# Shaping a Nanobody Against a STAS Domain-Containing Protein

An isoleucine on one of the target's helices lay at the heart of this site, with side chains from every CDR loop of the starting nanobody gathered around it. The target was a STAS domain-containing protein from Silvanigrellales, and the sequence used may represent a single domain.

Target sequence: MEVVVNNTTIEFSGLLNEESSIEVIRKGLEQAFANSKDKVIRLDFSKVKRANSCGILAWYKILDGFKDGKCIYVNVPRWLVEQFNISDFLSDKTLVESIQANFYCPSNDTHETLLLTLGKEIPILDNYDDFSLVLKNKDGLDLEIDFEPNEYFYFIASNSKRFKGEAA

Starting nanobody: EVQLVESGGGLVQPGGSLTLSCAASGSTISVDSLAWYRQAPGKKRELVAGIDFILRTKYADSVKGRFTISRDNAKNSVYLQMNSLRAEDTAVYYCAVLTNDDDQDLHWGQGTLVTVSS

Predicted complex (target, then binder):
């Protein structure tokens, strides 16, 4: 696990497991918070290829130790979105700004991952029964969502008031 | 690759109880996050309950206080105890595993039908 602090954004890369240095991660968080006047930092996990239960637990415990700050997940990879959906992994101190999502191009049978932003491509709703999104690839071909919105966005729907700022 | 087999579904009277079981094979699930989903006819699949590898649980609002998720890592299994069943609980129930060892992906069972009817 490598940690790069870019002002108030902390970027993680590599593997999140039992061999990840807790002290390197904690110091990175402390530095990012020290750079932030409003005690808001952004967490970028996009380059974390894999995590196991030991690494996820260690991360959760480290993050729980930062009482006076707010953390915003950005560029969340699919594996972490799934963790947010199945487990009670988001704390009341954390928000999510953007997530990666899979898309399918039926014209050429290809797949790509795009970044979607809460409050932009993804309205913050209590359910996604009527959600649809079609984007264009670089060649002007249609990209269709390759996920079920009520499953993939469950963590948004279940925290919609907090993400809108109503109870956060 | 993990394989999931649900069991325990059936016909039950309103107010009754059922226990659903999901047996995993092909890999150990002790380090994974586990869930039950359901899909009623003509509706989209929804999360019912989840339990992570540190035993924290979450529940859909519609089932809180009536359903309990649990796991038995020694038996490589996850359970859903359903009490005070209602007609709106009628659905196919699916076991799901979010693996943490390989591909970080959701794996689904085949489903088991629960019908709540008088």
């Amino acid at each position: 696990m490598e940690v790069v602090v870019n002002n108030t954004t902390i970027e993680f890369s590599g593997l999140l497991n039992e061999e990840s240095s807790i002290e390197v991660i904690r110091k990175g968080l402390e530095q990012a918070f020290a750079n932030s006047k409003d005690k808001v930092i952004r967490l970028d996990f996009s380059k974390v290829k894999r995590a196991n239960s030991c690494g996820i637990l260690a991360w959760y415990k480290i993050l729980d130790g930062f009482k006076d700050g707010k953390c915003i997940y950005v560029n969340v990879p699919r594996w972490l979105v799934e963790q947010f959906n199945i487990s009670d992994f988001l704390s009341d101190k954390t928000l999510v700004e953007s997530i990666q999502a899979n898309f399918y191009c039926p014209s050429n049978d290809t797949h790509e991952t795009l970044l979607l932003t809460l409050g932009k491509e993804i309205p913050i709703l209590d359910n996604y029964d009527d959600f649809s999104l079609v984007l264009k690839n670089k060649d002007g071909l249609d990209l269709e969502i390759d996920f079920e919105p009520n499953e993939y966005f469950y963590f948004i729907a279940s925290n919609s008031k907090r993400f809108k700022g109503e109870a956060a | 690759e993990v394989q999931l087999v649900e069991s325990g579904g059936g016909l039950v009277q309103p107010g009754g109880s059922l226990t659903l079981s999901c047996a995993a094979s092909g890999s150990t699930i002790s380090v994974d996050s586990l869930a039950w989903y359901r899909q009623a006819p003509g509706k989209k699949r929804e999360l019912v309950a989840g339990i992570d590898f540190i035993l924290r649980t979450k529940y859909a609002d519609s089932v809180k206080g009536r359903f309990t998720i649990s796991r038995d890592n020694a038996k490589n299994s996850v359970y859903l105890q359903m009490n005070s069943l209602r007609a709106e609980d009628t659905a196919v129930y699916y076991c799901a595993v979010l693996t943490n060892d390989d591909d970080q992906d959701l794996h689904w069972g085949q489903g088991t039908l629960v019908t709540v009817s008088s």

All structures and binding outcomes described here were computed, not measured. Residues are numbered sequentially along each chain rather than by an antibody scheme. Each mutant was made from, and compared with, the baseline, meaning the best design up to that point.

## 1. Glycine 50 to lysine, aspartate 52 to glutamate

Changing glycine 50 to lysine and aspartate 52 to glutamate was predicted to weaken binding greatly. In the baseline's CDR2, Gly50 grazed the target's Ile86 and Asp52 rested against its Ser87. The mutant could not be placed reliably on the target. Longer side chains may have crowded this close approach, although neither mutation was tested alone.

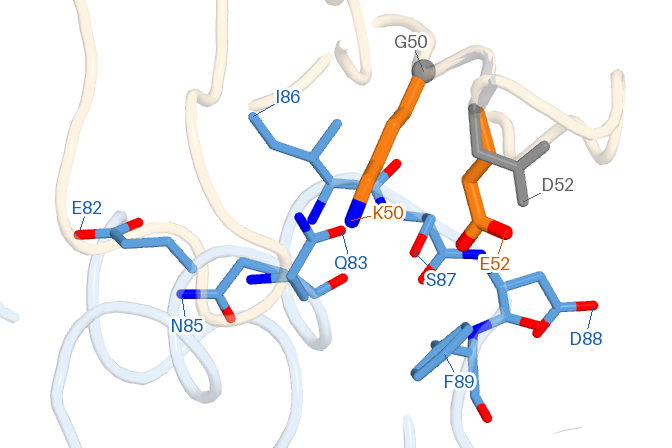
Glycine 50 to lysine and aspartate 52 to glutamate are overlaid on the baseline pose, with old side chains gray, new ones orange and target residues, including Ile86 and Ser87, blue. These views use one predicted model apiece and draw its polar contacts as dashes; the discussion ignores those that don't recur across predictions.

## 2. Aspartate 52 to tyrosine, aspartate 105 to tyrosine

With aspartate 52 to tyrosine and aspartate 105 to tyrosine, computed binding went down. Asp52 had touched target Ser87, while Asp105 in CDR3 had formed a salt bridge with target Arg78. The new contacts were uncertain, but a neutral tyrosine cannot preserve a salt bridge, which may explain part of the loss.

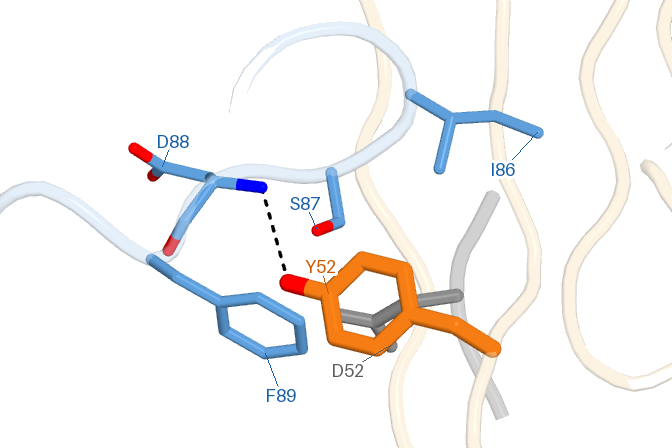
Aspartate 52 to tyrosine is shown beside target Ile86, Ser87 and Asp88.

## 3. Phenylalanine 53 to histidine, arginine 56 to lysine, aspartate 103 to asparagine

The mutant combining phenylalanine 53 to histidine, arginine 56 to lysine and aspartate 103 to asparagine underperformed badly in silico. In CDR2, Phe53 had lain against target Ser53 and Ile56, and Arg56 had hydrogen-bonded to target Tyr60 and the Asp88 backbone. Asp103 in CDR3 had only brushed target Arg50. No dependable structure emerged, though a polar histidine plausibly suited the helix surface less well than phenylalanine.

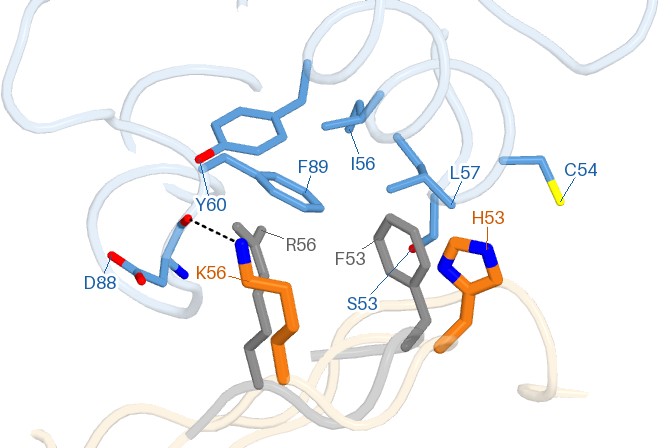
Phenylalanine 53 to histidine and arginine 56 to lysine appear with target Ser53, Ile56, Tyr60 and Asp88.

## 4. Lysine 58 to asparagine

Mutating lysine 58 to asparagine left predicted binding about the same. This CDR2 lysine had hydrogen-bonded to the target backbone at Phe84, Asn85 and Ser87, a stretch the shorter asparagine scarcely reached. New contacts may have compensated: binder Lys44 bonded to the backbone of target Asp129, and binder Phe53 met target Leu57. The baseline kept its lysine.

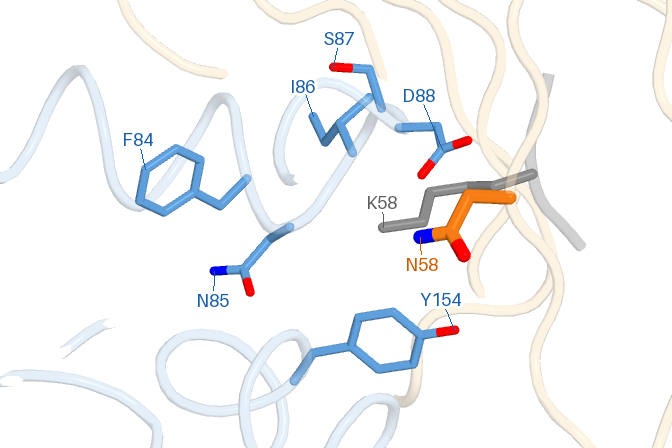
Lysine 58 to asparagine is shown near target Phe84, Asn85, Ile86 and Ser87.

## 5. Leucine 98 to threonine

Predicted affinity was far lower after leucine 98 to threonine. Leu98 in CDR3 had nestled against target Glu82, Gln83 and Ile86, whereas the mutant had no trustworthy bound arrangement. Threonine is shorter and more polar, so it probably left this central patch poorly covered.

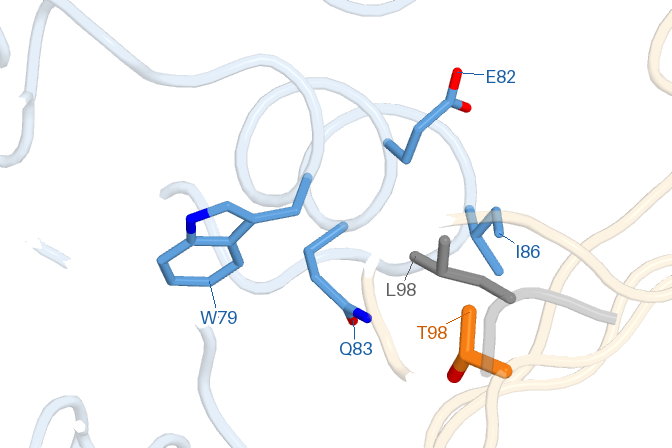
Leucine 98 to threonine is shown among target Trp79, Glu82, Gln83 and Ile86.

## 6. Serine 33 to aspartate, leucine 34 to valine, arginine 56 to tyrosine

Together, serine 33 to aspartate, leucine 34 to valine and arginine 56 to tyrosine sent computed binding sharply down. In CDR1, Ser33 had pressed on target Ile86 and Leu34 had skimmed it, while Arg56 in CDR2 had engaged target Tyr60 and Asp88. The mutant's placement was unresolved. Burying a negative charge beside an isoleucine is costly and offered one possible explanation.

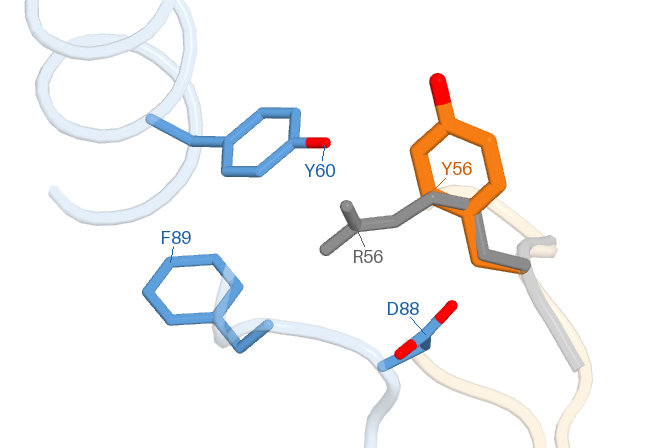
Arginine 56 to tyrosine is overlaid on the baseline pose near target Tyr60, Asp88 and Phe89.

## 7. Valine 31 to threonine, arginine 56 to asparagine

Pairing valine 31 to threonine with arginine 56 to asparagine was predicted to strengthen binding. Thr31 in CDR1 sat against target Ser53 as valine had. Asn56 gave up the arginine's hydrogen bonds and only grazed target Asp88, but binder Asp101 gained bonds to the side chain and backbone of target Ser53. That gain may have outweighed the loss. Both mutations entered the baseline, their separate effects unknown.

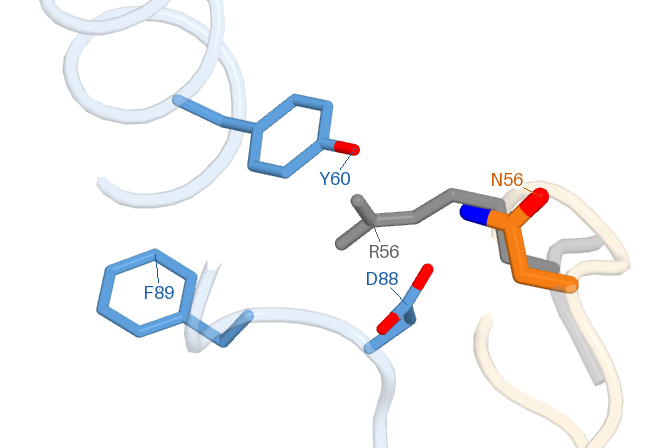
Arginine 56 to asparagine appears beside target Tyr60, Asp88 and Phe89.

## 8. Glutamine 104 to asparagine

Shortening glutamine 104 to asparagine gave higher predicted affinity. This CDR3 residue kept its hydrogen bond to the backbone of target Ala51 and its contact with target Trp79. Packing against Ala51 was lost, as was that of binder Tyr37 and Leu106 against target Glu151 and Glu82, respectively. The contacts did not explain the gain, though a shorter side chain has less flexibility to surrender on binding. Asn104 was carried forward.

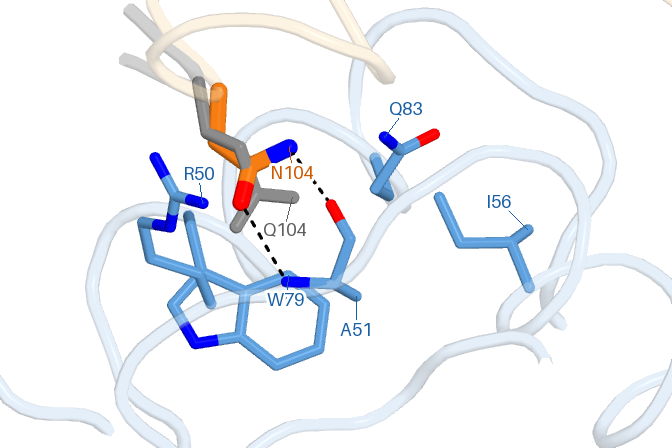
Glutamine 104 to asparagine is shown with target Arg50, Ala51 and Trp79.

## 9. Aspartate 102 to tyrosine, asparagine 104 to tyrosine

After aspartate 102 to tyrosine and asparagine 104 to tyrosine, predicted binding was much weaker. In CDR3, the backbone of Asp102 had hydrogen-bonded to target Arg50, and Asn104 had bridged target Ala51 and Trp79. The rings may have been too bulky here, but no reliable complex was available to confirm it.

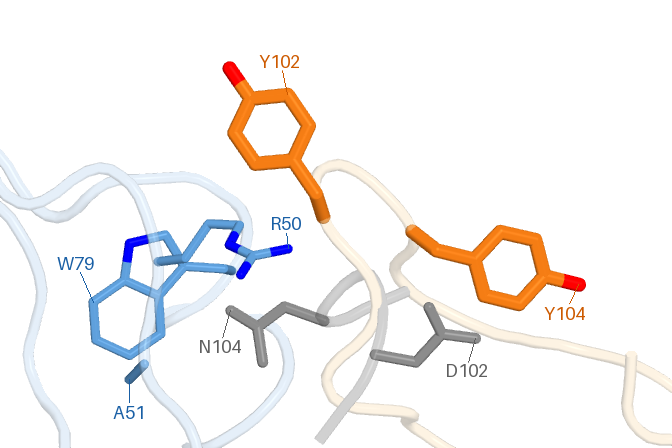
Aspartate 102 to tyrosine and asparagine 104 to tyrosine are overlaid on the baseline pose by target Arg50, Ala51 and Trp79.

## 10. Aspartate 102 to leucine, asparagine 104 to aspartate

Aspartate 102 to leucine with asparagine 104 to aspartate underperformed the baseline by a wide margin in silico. The fate of their contacts with target Arg50, Ala51 and Trp79 could not be established. Aspartate resembles asparagine in shape but lacks its hydrogen-bond donor, so the link to the Ala51 backbone may have failed. The leucine could also have contributed.

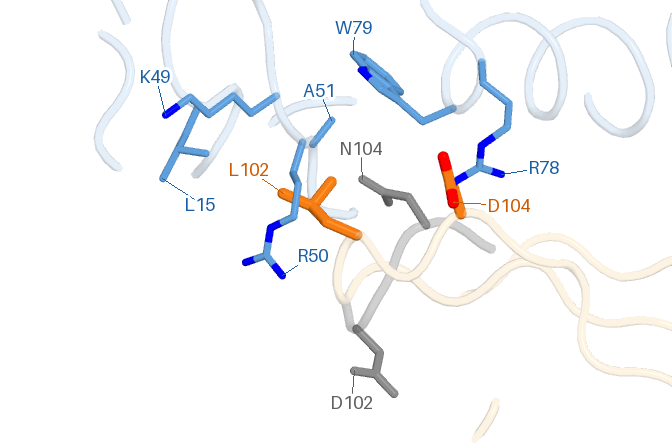
Aspartate 102 to leucine and asparagine 104 to aspartate are overlaid on the baseline pose near target Arg50, Ala51 and Trp79.

## 11. Threonine 31 to valine, serine 33 to asparagine, aspartate 102 to glycine

With threonine 31 to valine, serine 33 to asparagine and aspartate 102 to glycine, computed binding went up. The restored Val31 still touched target Ser53. Ser33 had bonded to target Ser87 in this baseline, whereas Asn33 bonded to target Gln83. Gly102 lost the backbone bond to target Arg50, and binder Leu106 regained target Glu82. The Gln83 bond may have helped, but no mutation was isolated, and all three were kept.

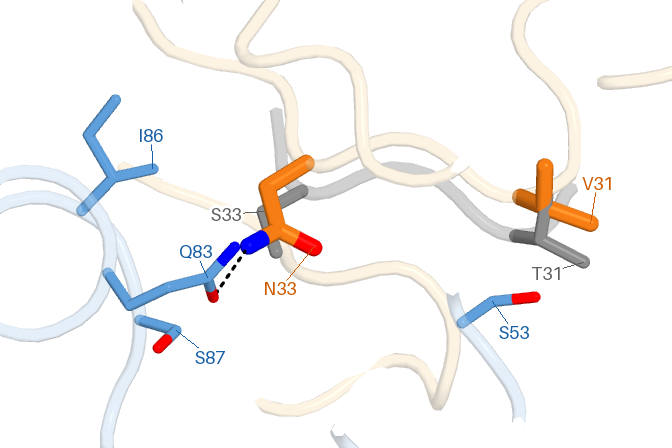
Serine 33 to asparagine and threonine 31 to valine appear with target Ser53, Gln83, Ile86 and Ser87.

## 12. Lysine 58 to valine, aspartate 101 to histidine

Introducing lysine 58 to valine and aspartate 101 to histidine made predicted affinity far lower. Lys58 had bonded to the target backbone around Asn85, and Asp101 to target Ser53. The mutant's contacts were indeterminate. Since asparagine had been tolerated at position 58, suspicion fell on the loss of Asp101, although valine may have carried its own cost.

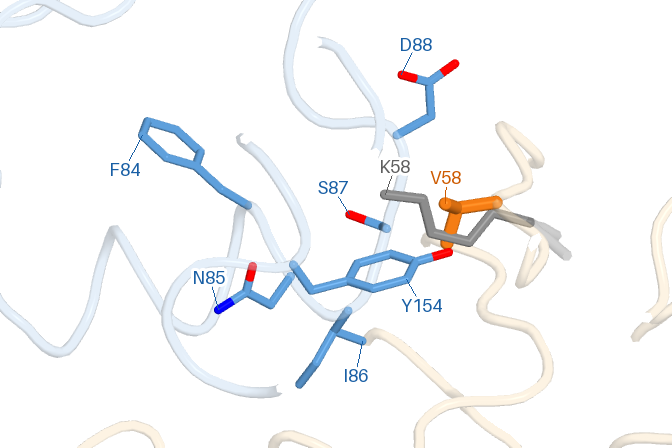
Lysine 58 to valine is shown beside target Phe84, Asn85, Ile86 and Ser87.

## 13. Aspartate 52 to leucine

On its own, aspartate 52 to leucine was predicted to weaken binding severely. Asp52 had rested on target Ser87, and no convincing complex was found with leucine. Alongside the glutamate and tyrosine mutants, this suggested that the target's polar loop preferred a short, polar neighbor.

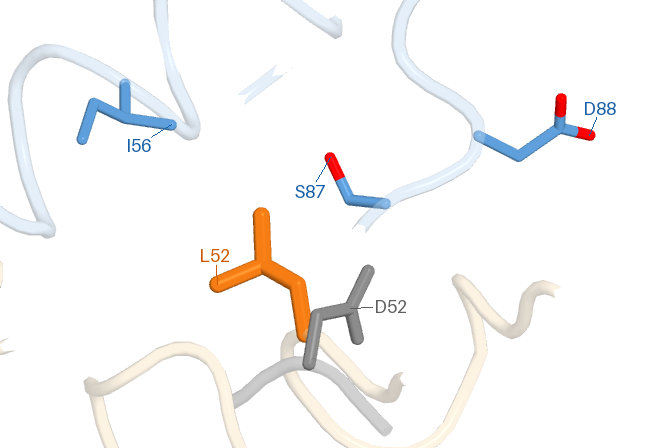
Aspartate 52 to leucine appears near target Ile56, Ser87 and Asp88.

## 14. Phenylalanine 53 to lysine, isoleucine 54 to alanine, asparagine 104 to leucine

Combining phenylalanine 53 to lysine, isoleucine 54 to alanine and asparagine 104 to leucine drove computed binding steeply down. Phe53 had covered target Ser53, Ile56 and Leu57, with binder Ile54 also touching Leu57. The mutant's orientation was unclear, but it probably sacrificed nonpolar packing, and a leucine side chain could not reproduce the bond from Asn104 to target Ala51.

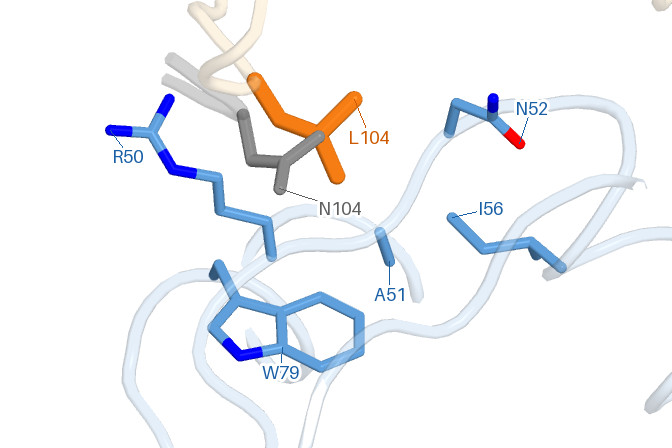
Asparagine 104 to leucine is shown with target Ala51, Asn52 and Trp79.

## 15. Tyrosine 59 to phenylalanine, leucine 98 to tyrosine

The mutant carrying tyrosine 59 to phenylalanine and leucine 98 to tyrosine outperformed the baseline in silico. Position 59 in CDR2 only brushed target Tyr154 in either form. Tyr98 preserved the packing against target Glu82, Gln83 and Ile86 and added a hydrogen bond to the backbone of target Trp79, making it the likelier, though unproven, contributor. Binder Lys58 and Leu106 eased away from target Ile86 and Glu82, respectively. Both mutations were retained.

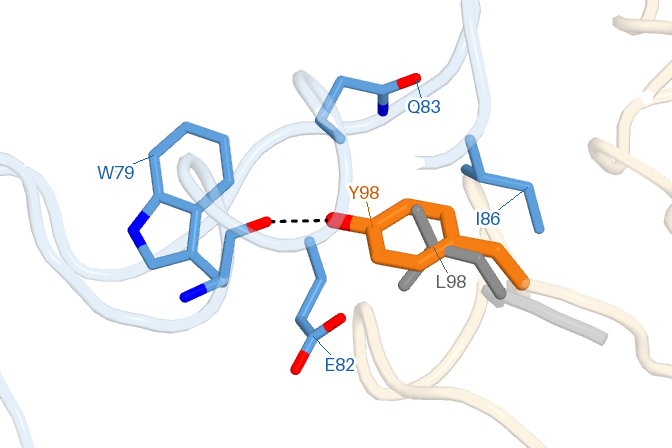
Leucine 98 to tyrosine is shown among target Trp79, Glu82, Gln83 and Ile86.

## 16. Asparagine 33 to serine, asparagine 104 to histidine

Following asparagine 33 to serine and asparagine 104 to histidine, predicted binding was far weaker. Ser33 still touched target Ile86 but lacked the bond to target Gln83. His104 kept the asparagine's contacts with target Ala51 and Trp79 and added packing against Ala51, while binder Arg45 lost its packing against target Glu151. The missing Gln83 bond may have mattered, but these modest changes did not fully explain so large a drop.

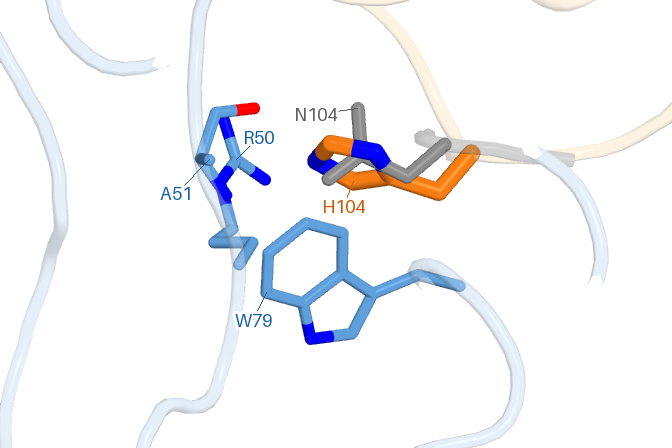
Asparagine 104 to histidine appears beside target Arg50, Ala51 and Trp79.

## The resulting design and the target's preferences

Mutant 15 was the best overall, with a confidently modelled interface and far stronger predicted binding than the starting nanobody. It differed from the start by Asn33, Asn56, Phe59, Tyr98, Gly102 and Asn104.

Final nanobody: EVQLVESGGGLVQPGGSLTLSCAASGSTISVDNLAWYRQAPGKKRELVAGIDFILNTKFADSVKGRFTISRDNAKNSVYLQMNSLRAEDTAVYYCAVYTNDGDNDLHWGQGTLVTVSS

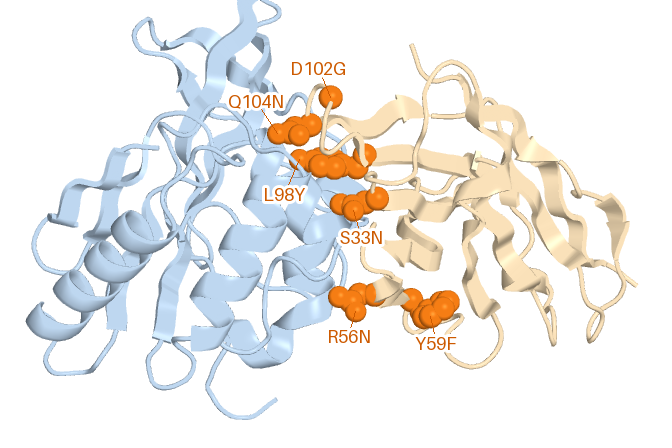
The final complex is shown with the target pale blue, the binder pale orange and side chains that differ from the start as orange spheres.

At the center, the predictions favored a large side chain at binder position 98 to cover target Glu82, Gln83 and Ile86, with tyrosine also reaching the target's Trp79 backbone. Around it, they favored compact polar binder residues: Asn33 toward target Gln83, Asp52 against Ser87, Asp101 toward Ser53, and Asn104 between Ala51 and Trp79. Binder Phe53 supplied nonpolar cover for target Ile56 and Leu57. Binder Lys44, Arg45 and Asp105 formed salt bridges with target Glu148, Glu151 and Arg78, respectively, though none was tested alone. Positions 56 and 58 each tolerated asparagine despite losing hydrogen bonds.

The clearest substitutions to avoid in the binder were threonine at 98 and leucine at 52. Less certainly, because they came in combinations, the predictions disfavored longer side chains at 50 and 52, negative charge at 33, polar residues at 53, and anything tried at 104 other than an amide.